The target is an AfsR/SARP family transcriptional regulator from Bacillaceae, possibly a single domain of it.

Target sequence: MKWRTSKAKELFAYMLEHKNEMIYRDTILELFWPESDIDKAPKQLYTAIYTIRKTLKNYGVEGVGISSTLLSSGYKLVVENIVVDVEQWLSPPI

The binder is a 122-residue nanobody, starting as: QVQLVESGGGLVQAGGSLRLSCAASGRTVRIEDMGWFRQAPGKERDIVAAIELREGYTYYADSVKGRFTISRDNAKNTVYLQMNSLKPEDTAVYYCNAYIIPISTGSGTWSWGQGTQVTVSS

Predicted starting complex, target first:
């Protein structure tokens, strides 16, 4: 699977390690953008989330998506299939 | 199921402007983002702009930054694409889309409109 940015790939790997678990937005921001401007970091996170969703769409990955919560600022990578080939999803491009 | 209805396409001269609208209707669902993709003849459908409806964060393709502006009206579940300084290379079918989050559980899904033609003549 080809990723446009290393940041989006890294975030996807983190969320996949925590699949089906809610992760607070501030936790993600502290891990991935610890030194970014408070006004810029949330936009960078949205860009990464959008990139992950688009990448999954482009490769026809079904039963996997990113959901957010109504009551808290958090994200969850929802994985509906029990068979996951993480190595193919995170492999470098040829 | 959600239905997306685009409007505002048409023919315009280079340097001109158009405003696209996309209204979402149908079942009660949570829409996280709405946006616009475009497809020129013989090319793949590609991102133009997107807006996250809760916080208003935006995404723009590099080719449209500074010329196109996406905006929202959450009360109407509608987004707008203001397209300024149009170029012939902007000629395409413009598709509205939405990323839909299930209320209970499940992964999000994409929903698409039927598209509206934008033609920019030189």
């Amino acid at each position: 699977m080809k990723w446009r940015t290393s940041k989006a790939k890294e975030l996807f790997a983190y969320m996949l390690e925590h699949k089906n678990e809610m992760i607070y937005r501030d936790t993600i921001l502290e891990l991935f953008w610890p030194e970014s401007d408070i006004d810029k970091a949330p936009k960078q996170l949205y860009t990464a989330i959008y990139t992950i969703r688009k990448t999954l769409k482009n490769y026809g990955v079904e039963g996997v998506g990113i959901s957010s919560t109504l009551l808290s600022s958090g994200y969850k990578l929802v994985v509906e299939n029990i068979v996951v080939d993480v190595e193919q999803w995170l492999s470098p491009p040829i | 199921q959600v239905q997306l209805v685009e409007s505002g396409g048409g023919l315009v001269q280079a340097g001109g402007s158009l405003r696209l609208s996309c209204a979402a209707s149908g079942r009660t669902v949570r829409i996280e983002d709405m946006g616009w993709f475009r497809q020129a003849p013989g090319k793949e459908r590609d991102i133009v702009a997107a807006i996250e409806l809760r916080e208003g964060y935006t995404y723009y393709a590099d080719s449209v930054k500074g010329r196109f502006t996406i905006s929202r009206d959450n009360a109407k579940n509608t987004v707008y694409l203001q397209m300024n300084s149009l170029k012939p290379e902007d000629t395409a079918v413009y598709y509205c889309n939405a990323y839909i989050i299930p209320i209970s559980t499940g992964s999000g899904t994409w929903s698409w409109g039927q598209g509206t033609q934008v033609t920019v003549s030189s």

The site spans a helical face bearing target K43, Y46, Y50, R53, K54 and K57, and a neighbouring stretch of strand and loop from G63 to S72, with R25, V78 and E80 also within reach. Numbering is sequential along each chain and follows no antibody scheme. None of these binders has been made or assayed, so structures and binding effects alike are predictions. Every substitution is in the nanobody, and each trial is built on and compared with the best design so far, called the baseline.

Trial 1 combines E32R in CDR1 with G106H, S107D and G108S in CDR3. Binder E32 forms a salt bridge with target R53 and a hydrogen bond with S68. The G106 backbone bonds to target S67, S107 lies against target G63, V64 and V78 and bonds to E80, and G108 grazes the strand. The set is flagged as probably indistinguishable from the baseline in predicted binding. The nanobody adopts a different pose, where R32 bonds to the target S68 backbone and the other new residues make no steady contact. The contacts do not explain the tie, and the baseline stays.

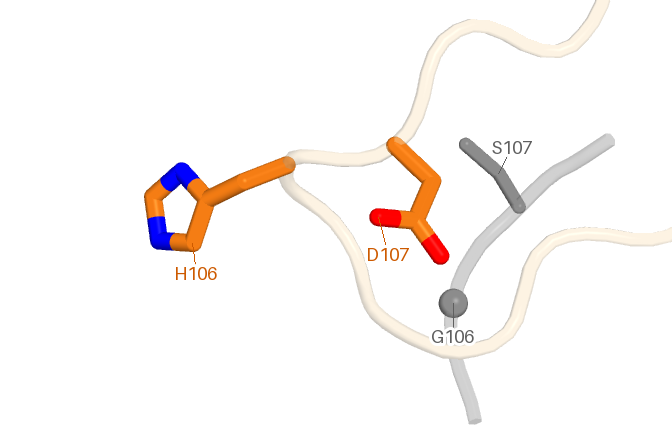
S107D and G106H, with the old binder laid onto the new pose; close-ups show old side chains in gray, new ones in orange and target residues in blue, though none is near enough here. Dashes in these pictures mark polar contacts in a single prediction; the discussion ignores those that don't recur across predictions.

Trial 2 is W110Q, replacing a CDR3 tryptophan that rests against target Y50, R53 and K57. The prediction is a loss of affinity. The variant cannot be placed reliably and is dropped. A flexible amide probably makes a poor substitute for a broad ring that can cover a tyrosine and the long stems of basic side chains.

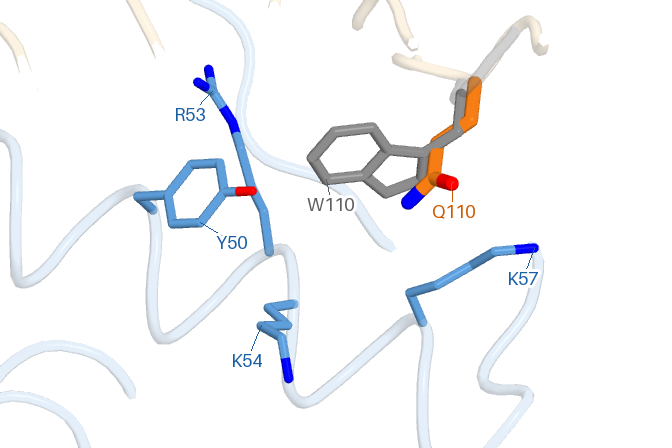
W110Q laid onto the baseline pose, beside target Y50, R53, K54 and K57.

Trial 3 joins E32W to E52I, R54S and Y57F in CDR2. Binder E32 pairs with target R53, E52 leans on target Y46, R54 skims target T69 and S72, and Y57 covers target P42, K43 and Y46. When evaluated, the set badly hurts modelled binding. No dependable pose emerges. Losing the salt bridge may contribute, but the four effects cannot be separated.

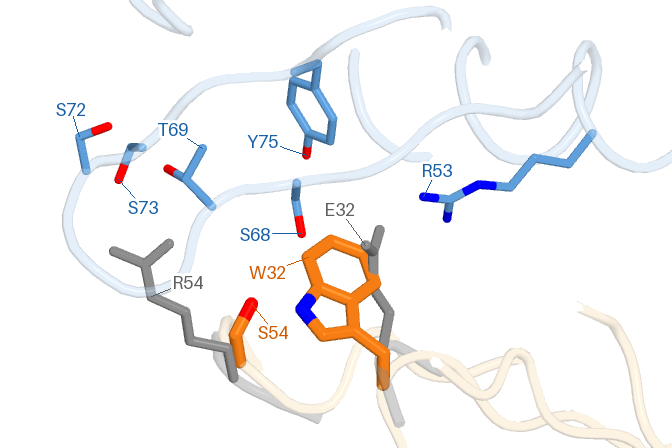
E32W and R54S laid onto the baseline pose, near target R53, S68, T69 and S72.

Trial 4, Y59F, removes the hydroxyl from a CDR2 tyrosine lying on target T47 and Y50. The variant's predicted engagement with the target likely fades. Its placement is uncertain, and the tyrosine stays. Since the ring survives, the hydroxyl seems to matter, although the baseline shows no hydrogen bond from it to the target that would explain why.

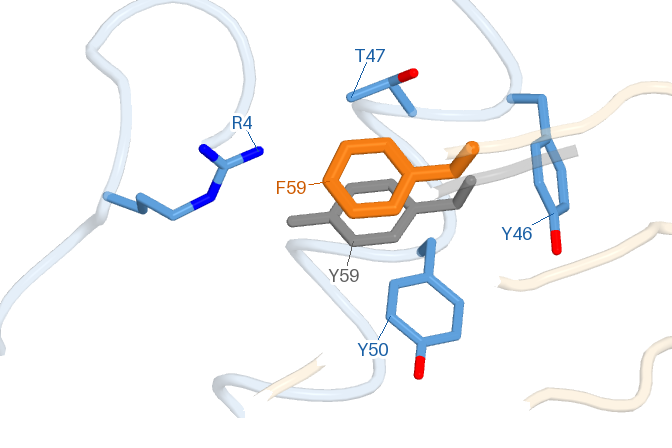
Y59F with target R4, Y46, T47 and Y50.

Trial 5 is S107V. This CDR3 serine sits against target G63, V64 and V78 and hydrogen-bonds to target E80 through both backbone and side chain. The prediction flags it as probably tighter than the baseline. Valine gives up those hydrogen bonds and nestles against the same residues, while binder E32 gains packing against target S67 and S68. A branched nonpolar side chain plausibly suits a patch lined by two valines better than a hydroxyl does. S107V enters the baseline.

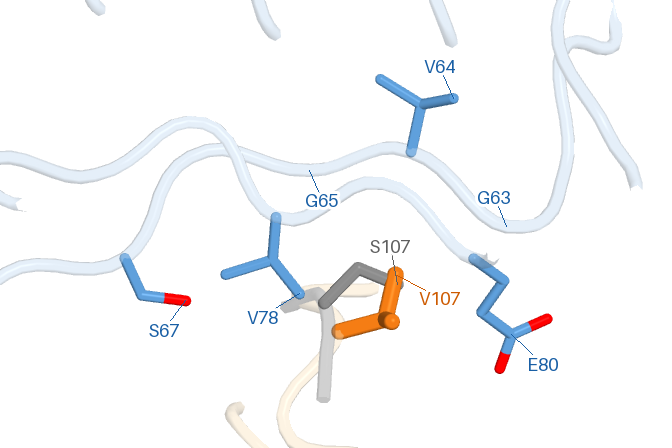
S107V among target G63, V64, V78 and E80.

Trial 6, W110F, puts a smaller ring where the indole meets target Y50, R53 and K57. Predicted affinity comes out roughly at parity. F110 keeps target R53 and K57 but loses Y50, and binder D33 stops packing against target Y46. A phenyl ring seems to do most of the job, perhaps because aromatic faces pair well with cationic side chains. The baseline retains W110.

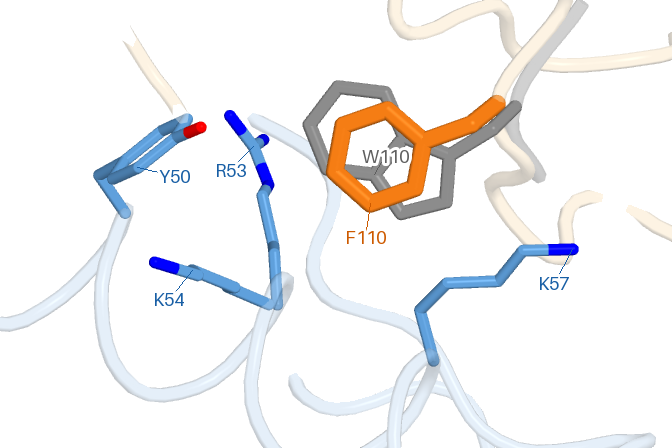
W110F beside target Y50, R53, K54 and K57.

Trial 7 is Y99V, at a CDR3 tyrosine that lies against target R53 and hydrogen-bonds to the target I66 backbone. On evaluation, it greatly harms computed binding. No convincing complex forms, and the tyrosine is kept. Valine has neither the reach nor the hydroxyl, so it probably cannot span the target's helix and strand in the same way.

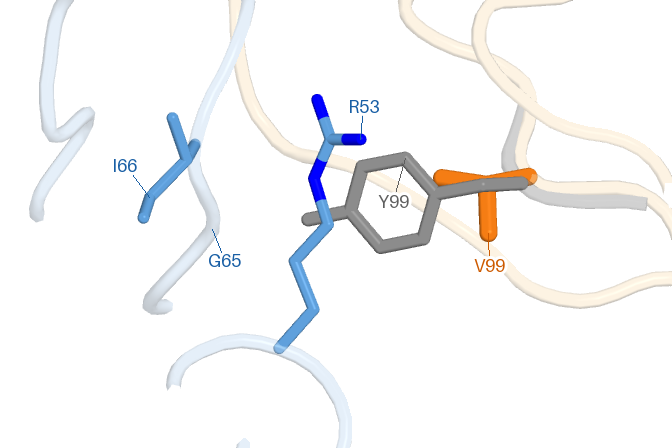
Y99V laid onto the baseline pose, with target R53, G65 and I66.

Trial 8 combines E32L, E52V, Y99D and the reversion V107S. Binder E32 holds target R53, S67 and S68, E52 meets target Y46, Y99 links target R53 and I66, and V107 occupies the patch around target V64 and V78. Modelled engagement likely falls steeply. The variant has no trustworthy pose. It alters two partners of target R53 and undoes a favourable substitution, so several causes are plausible.

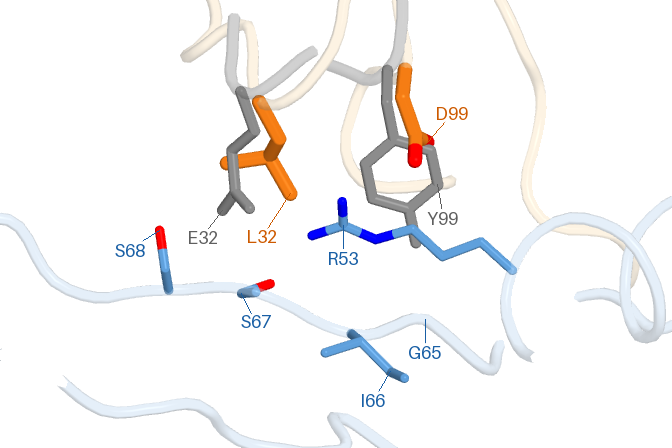
E32L and Y99D laid onto the baseline pose, near target R53, I66, S67 and S68.

Trial 9, R54N, shortens a CDR2 arginine that hydrogen-bonds to the target T69 backbone. It is flagged as probably level with the baseline in predicted affinity. N54 bonds to target S72 instead, and binder R30 loses its packing against target L70. One polar contact appears to stand in for another, and the substitution is not carried forward.

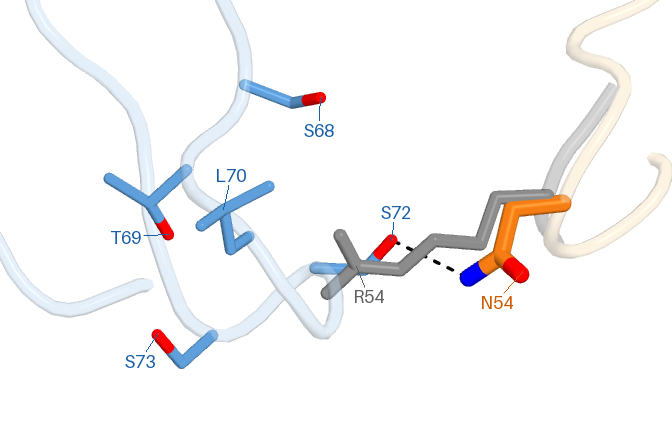
R54N near target T69, L70 and S72.

Trial 10, R54Q, replaces the same partner of target T69 with a longer amide. The result is approximate parity in predicted affinity. Q54 also bonds to target S72, and binder R30 again leaves target L70. Together the two amides suggest that this target loop has no particular need for a positive charge opposite it. The baseline is unchanged.

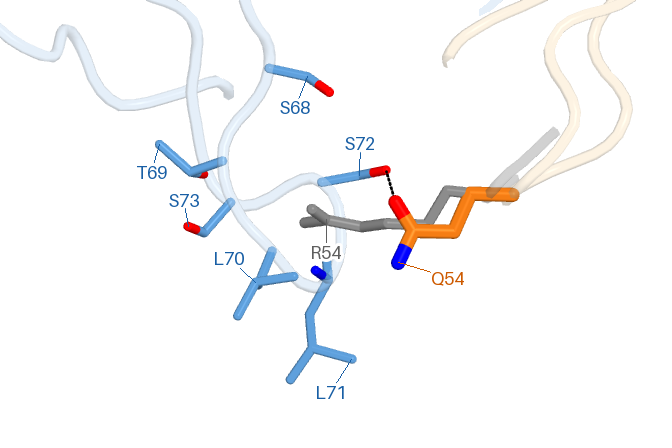
R54Q beside target residues S68 through S73.

Trial 11 is E32I alone. The glutamate pairs with target R53, lies against S67 and S68, and bonds to both the backbone and side chain of S68. The evaluation finds modelled binding severely hurt. Isoleucine yields no reliable pose and is discarded. It offers neither charge nor side-chain hydrogen bonds, which this polar spot probably needs. The tie involving E32R is compatible with that reading, since arginine still bonded to target S68, albeit in another pose and alongside other substitutions.

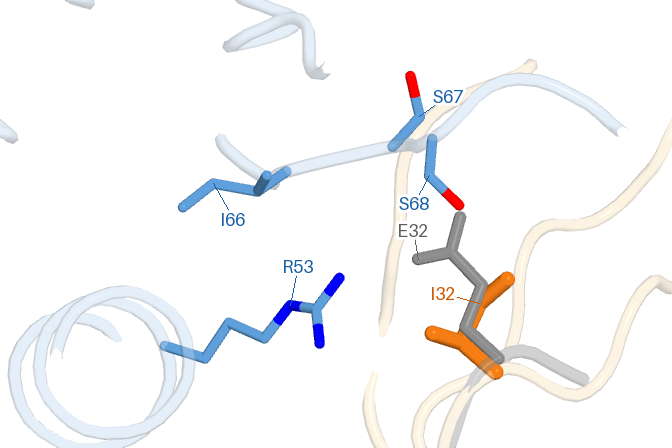
E32I with target R53, I66, S67 and S68.

Trial 12 makes Y59I, Y99W, G106D and G108E. Binder Y59 covers target T47 and Y50, Y99 spans target R53 and I66, the G106 backbone bonds to target S67, and G108 brushes the strand. Engagement is expected to weaken sharply. The complex is too uncertain to read. Reshaping both tyrosines or crowding CDR3 with acids in place of glycines could each be responsible.

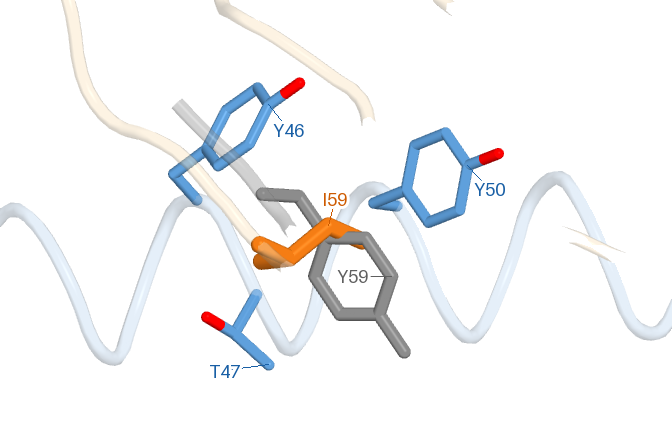
Y59I with target Y46, T47 and Y50.

Trial 13 brings together R54P, T58L, Y59N and Y99F. Binder R54 bonds to the target T69 backbone, T58 only grazes target Y46, Y59 rests on target T47 and Y50, and Y99 contacts target R53 and I66. The prediction flags this set as probably far looser than the baseline. No pose is well supported. Proline may distort CDR2 and phenylalanine lacks the hydroxyl for bonding to target I66, but neither effect is isolated from the change at the sensitive binder position 59.

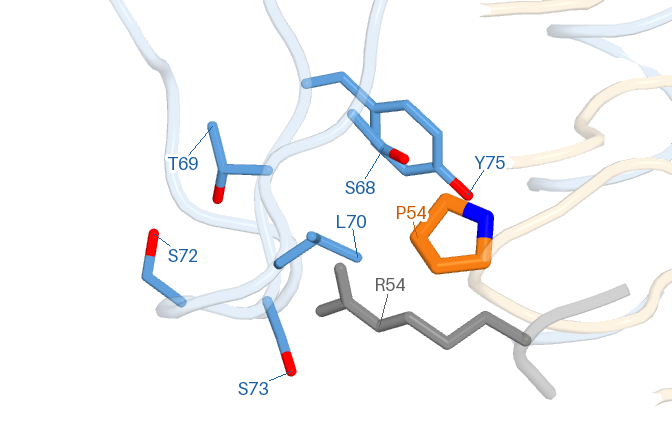
R54P laid onto the baseline pose, near target T69, L70, S72 and Y75.

Trial 14, W110L, puts an aliphatic side chain in place of the ring against target Y50, R53 and K57. The variant shows a large loss of predicted affinity. It finds no credible placement and is set aside. With phenylalanine tolerated and both glutamine and leucine penalized, this position appears to need an aromatic face more than hydrophobicity as such.

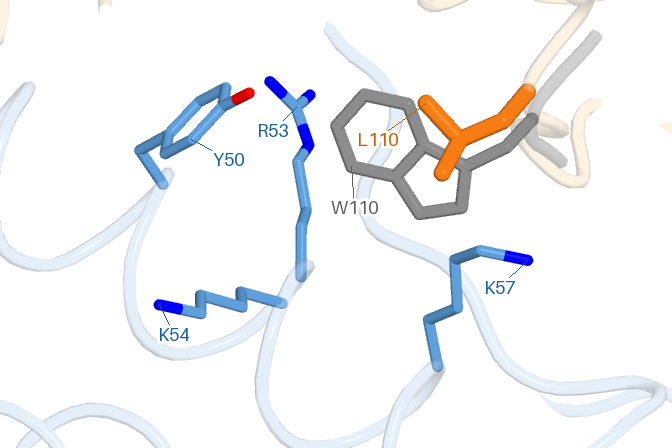
W110L beside target Y50, R53, K54 and K57.

Trial 15 combines E52G, T58G, Y99F and T105I. Binder E52 leans on target Y46, which T58 just reaches, Y99 contacts target R53 and I66, and T105 skims target E80. When assessed, the set does heavy damage to computed binding. The pose is unresolved. Two new glycines may loosen CDR2, and the Y99 hydroxyl is again missing, though its own contribution remains unknown.

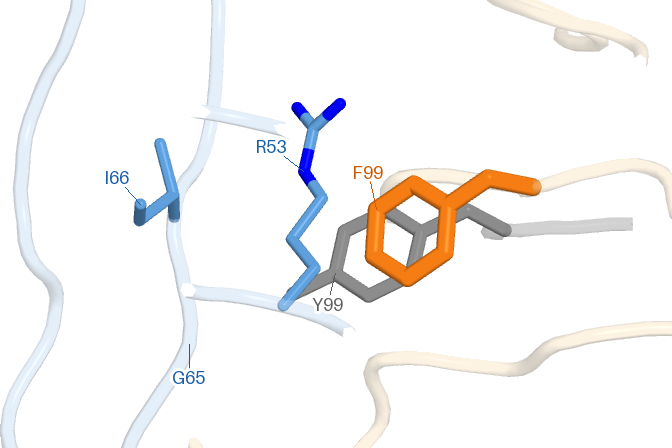
Y99F with target R53, G65 and I66.

Trial 16 makes E32D, R54A, E55D and W110F. Binder E32 holds target R53, S67 and S68, R54 bonds to target T69, E55 in CDR2 has no steady partner, and W110 lies on target Y50, R53 and K57. Predicted engagement likely intensifies. In a shifted pose, D32 keeps the salt bridge and adds a hydrogen bond to target S67, while D55 forms a salt bridge with target R25 and bonds to S73. A54 hardly reaches the target, and F110 meets target Y50, R53 and K54.

Elsewhere, binder I47 and A50 move from target Y50 to Y46, E52 loses target Y46, and R30 gains a bond to target S67. The new charge pair is an attractive explanation, especially as W110F alone was neutral, but no variant isolates it. All four substitutions enter the baseline.

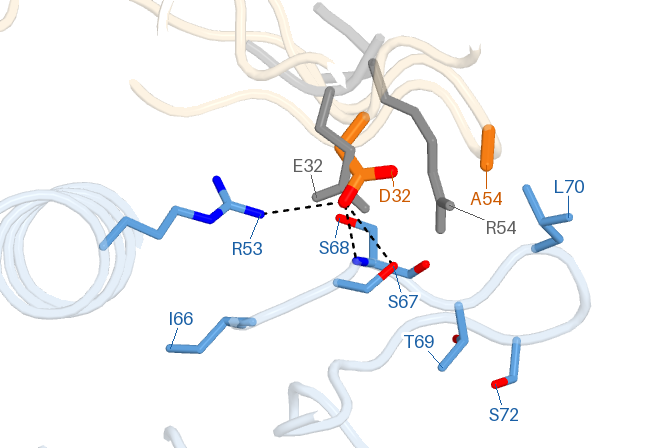
E32D and R54A with target R53, S67, S68, T69 and L70.

Trial 17 combines R30S, D55P, Y99N and G106E. In this baseline, binder R30 in CDR1 bonds to target S67 and S68 and lies against L70, and D55 engages target R25 and S73. Y99 rests on target R53, and the G106 backbone bonds to target E80. The set is flagged as probably much weaker in modelled binding. It has no secure pose. Side-chain contacts are removed from all three CDRs at once, so blame cannot be assigned to any one.

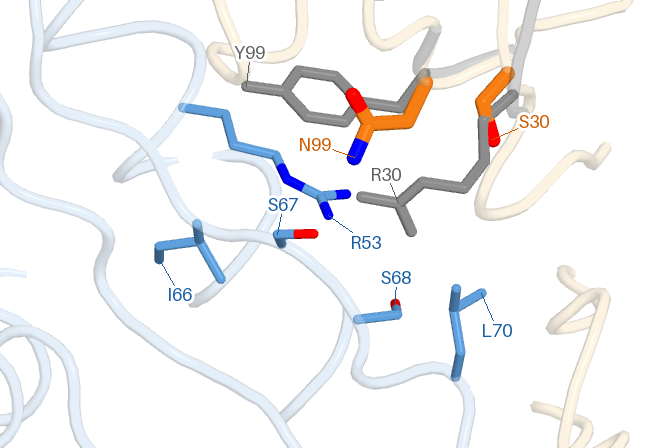
R30S and Y99N laid onto the baseline pose, near target R53, S67, S68 and L70.

Trial 18 is N97D, at the base of CDR3, where asparagine makes only glancing contact with target Y46. The prediction is a gain in affinity. D97 forms a salt bridge with target K54 and the pose shifts. Binder D32 gains packing against target R53 and trades its bond to S67 for one to S68, I47 regains target Y50, and R30 loses target S67 and L70. Aspartate is close to asparagine in size, so the added charge opposite a lysine is the likely cause. N97D is kept.

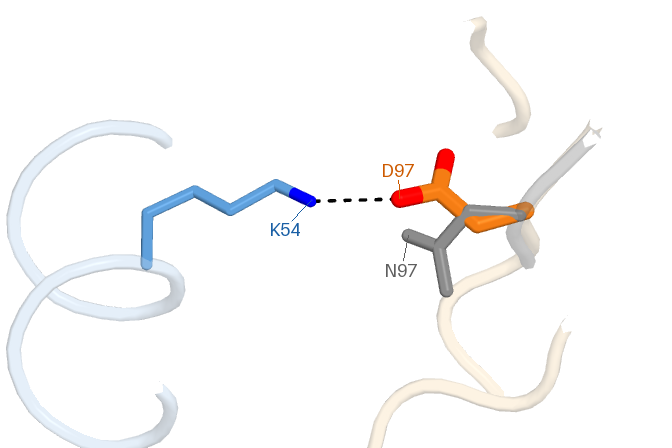
N97D and target K54, with the old binder laid onto the new pose.

The best design overall carries E32D, R54A, E55D, N97D, S107V and W110F. It is predicted to bind far better than the starting nanobody, and its interface is modelled with confidence.

Final sequence: QVQLVESGGGLVQAGGSLRLSCAASGRTVRIDDMGWFRQAPGKERDIVAAIELADGYTYYADSVKGRFTISRDNAKNTVYLQMNSLKPEDTAVYYCDAYIIPISTGVGTFSWGQGTQVTVSS

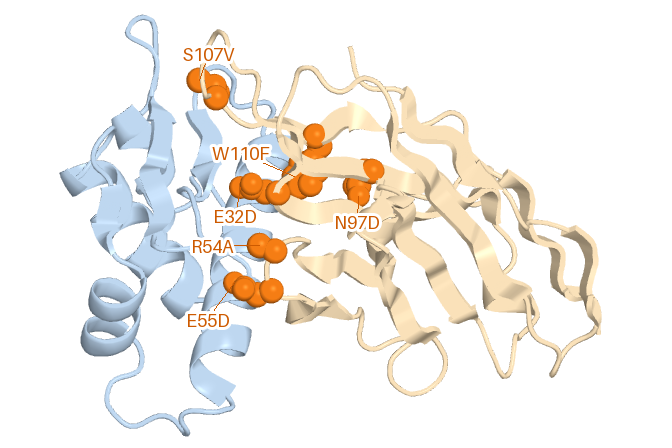
The whole final complex, with the target in pale blue, the binder in pale orange and side chains that differ from the start as orange spheres.

Against this target, the predictions favor acids placed opposite its basic residues. Binder D32 and D33 pair with target R53, D97 with target K54, and E52 and D55 with target R25. Of these, only D97 has a gain shown by a single substitution. Placement seems to matter, since none of the sets that put acids at binder positions 106 to 108 improves on its baseline.

The predictions also favor aromatic rings over the helical face: tyrosine at binder position 59 against target T47 and Y50, tyrosine at 99 between target R53 and the I66 backbone, and phenylalanine or tryptophan at 110 against target R53 and K57. At binder position 107, valine suits the patch around target V64 and V78 better than serine, while position 54 accepts several side chains. The changes to avoid are a nonpolar residue at binder position 32, a nonaromatic one at 110, and loss of the tyrosine at 59 or 99.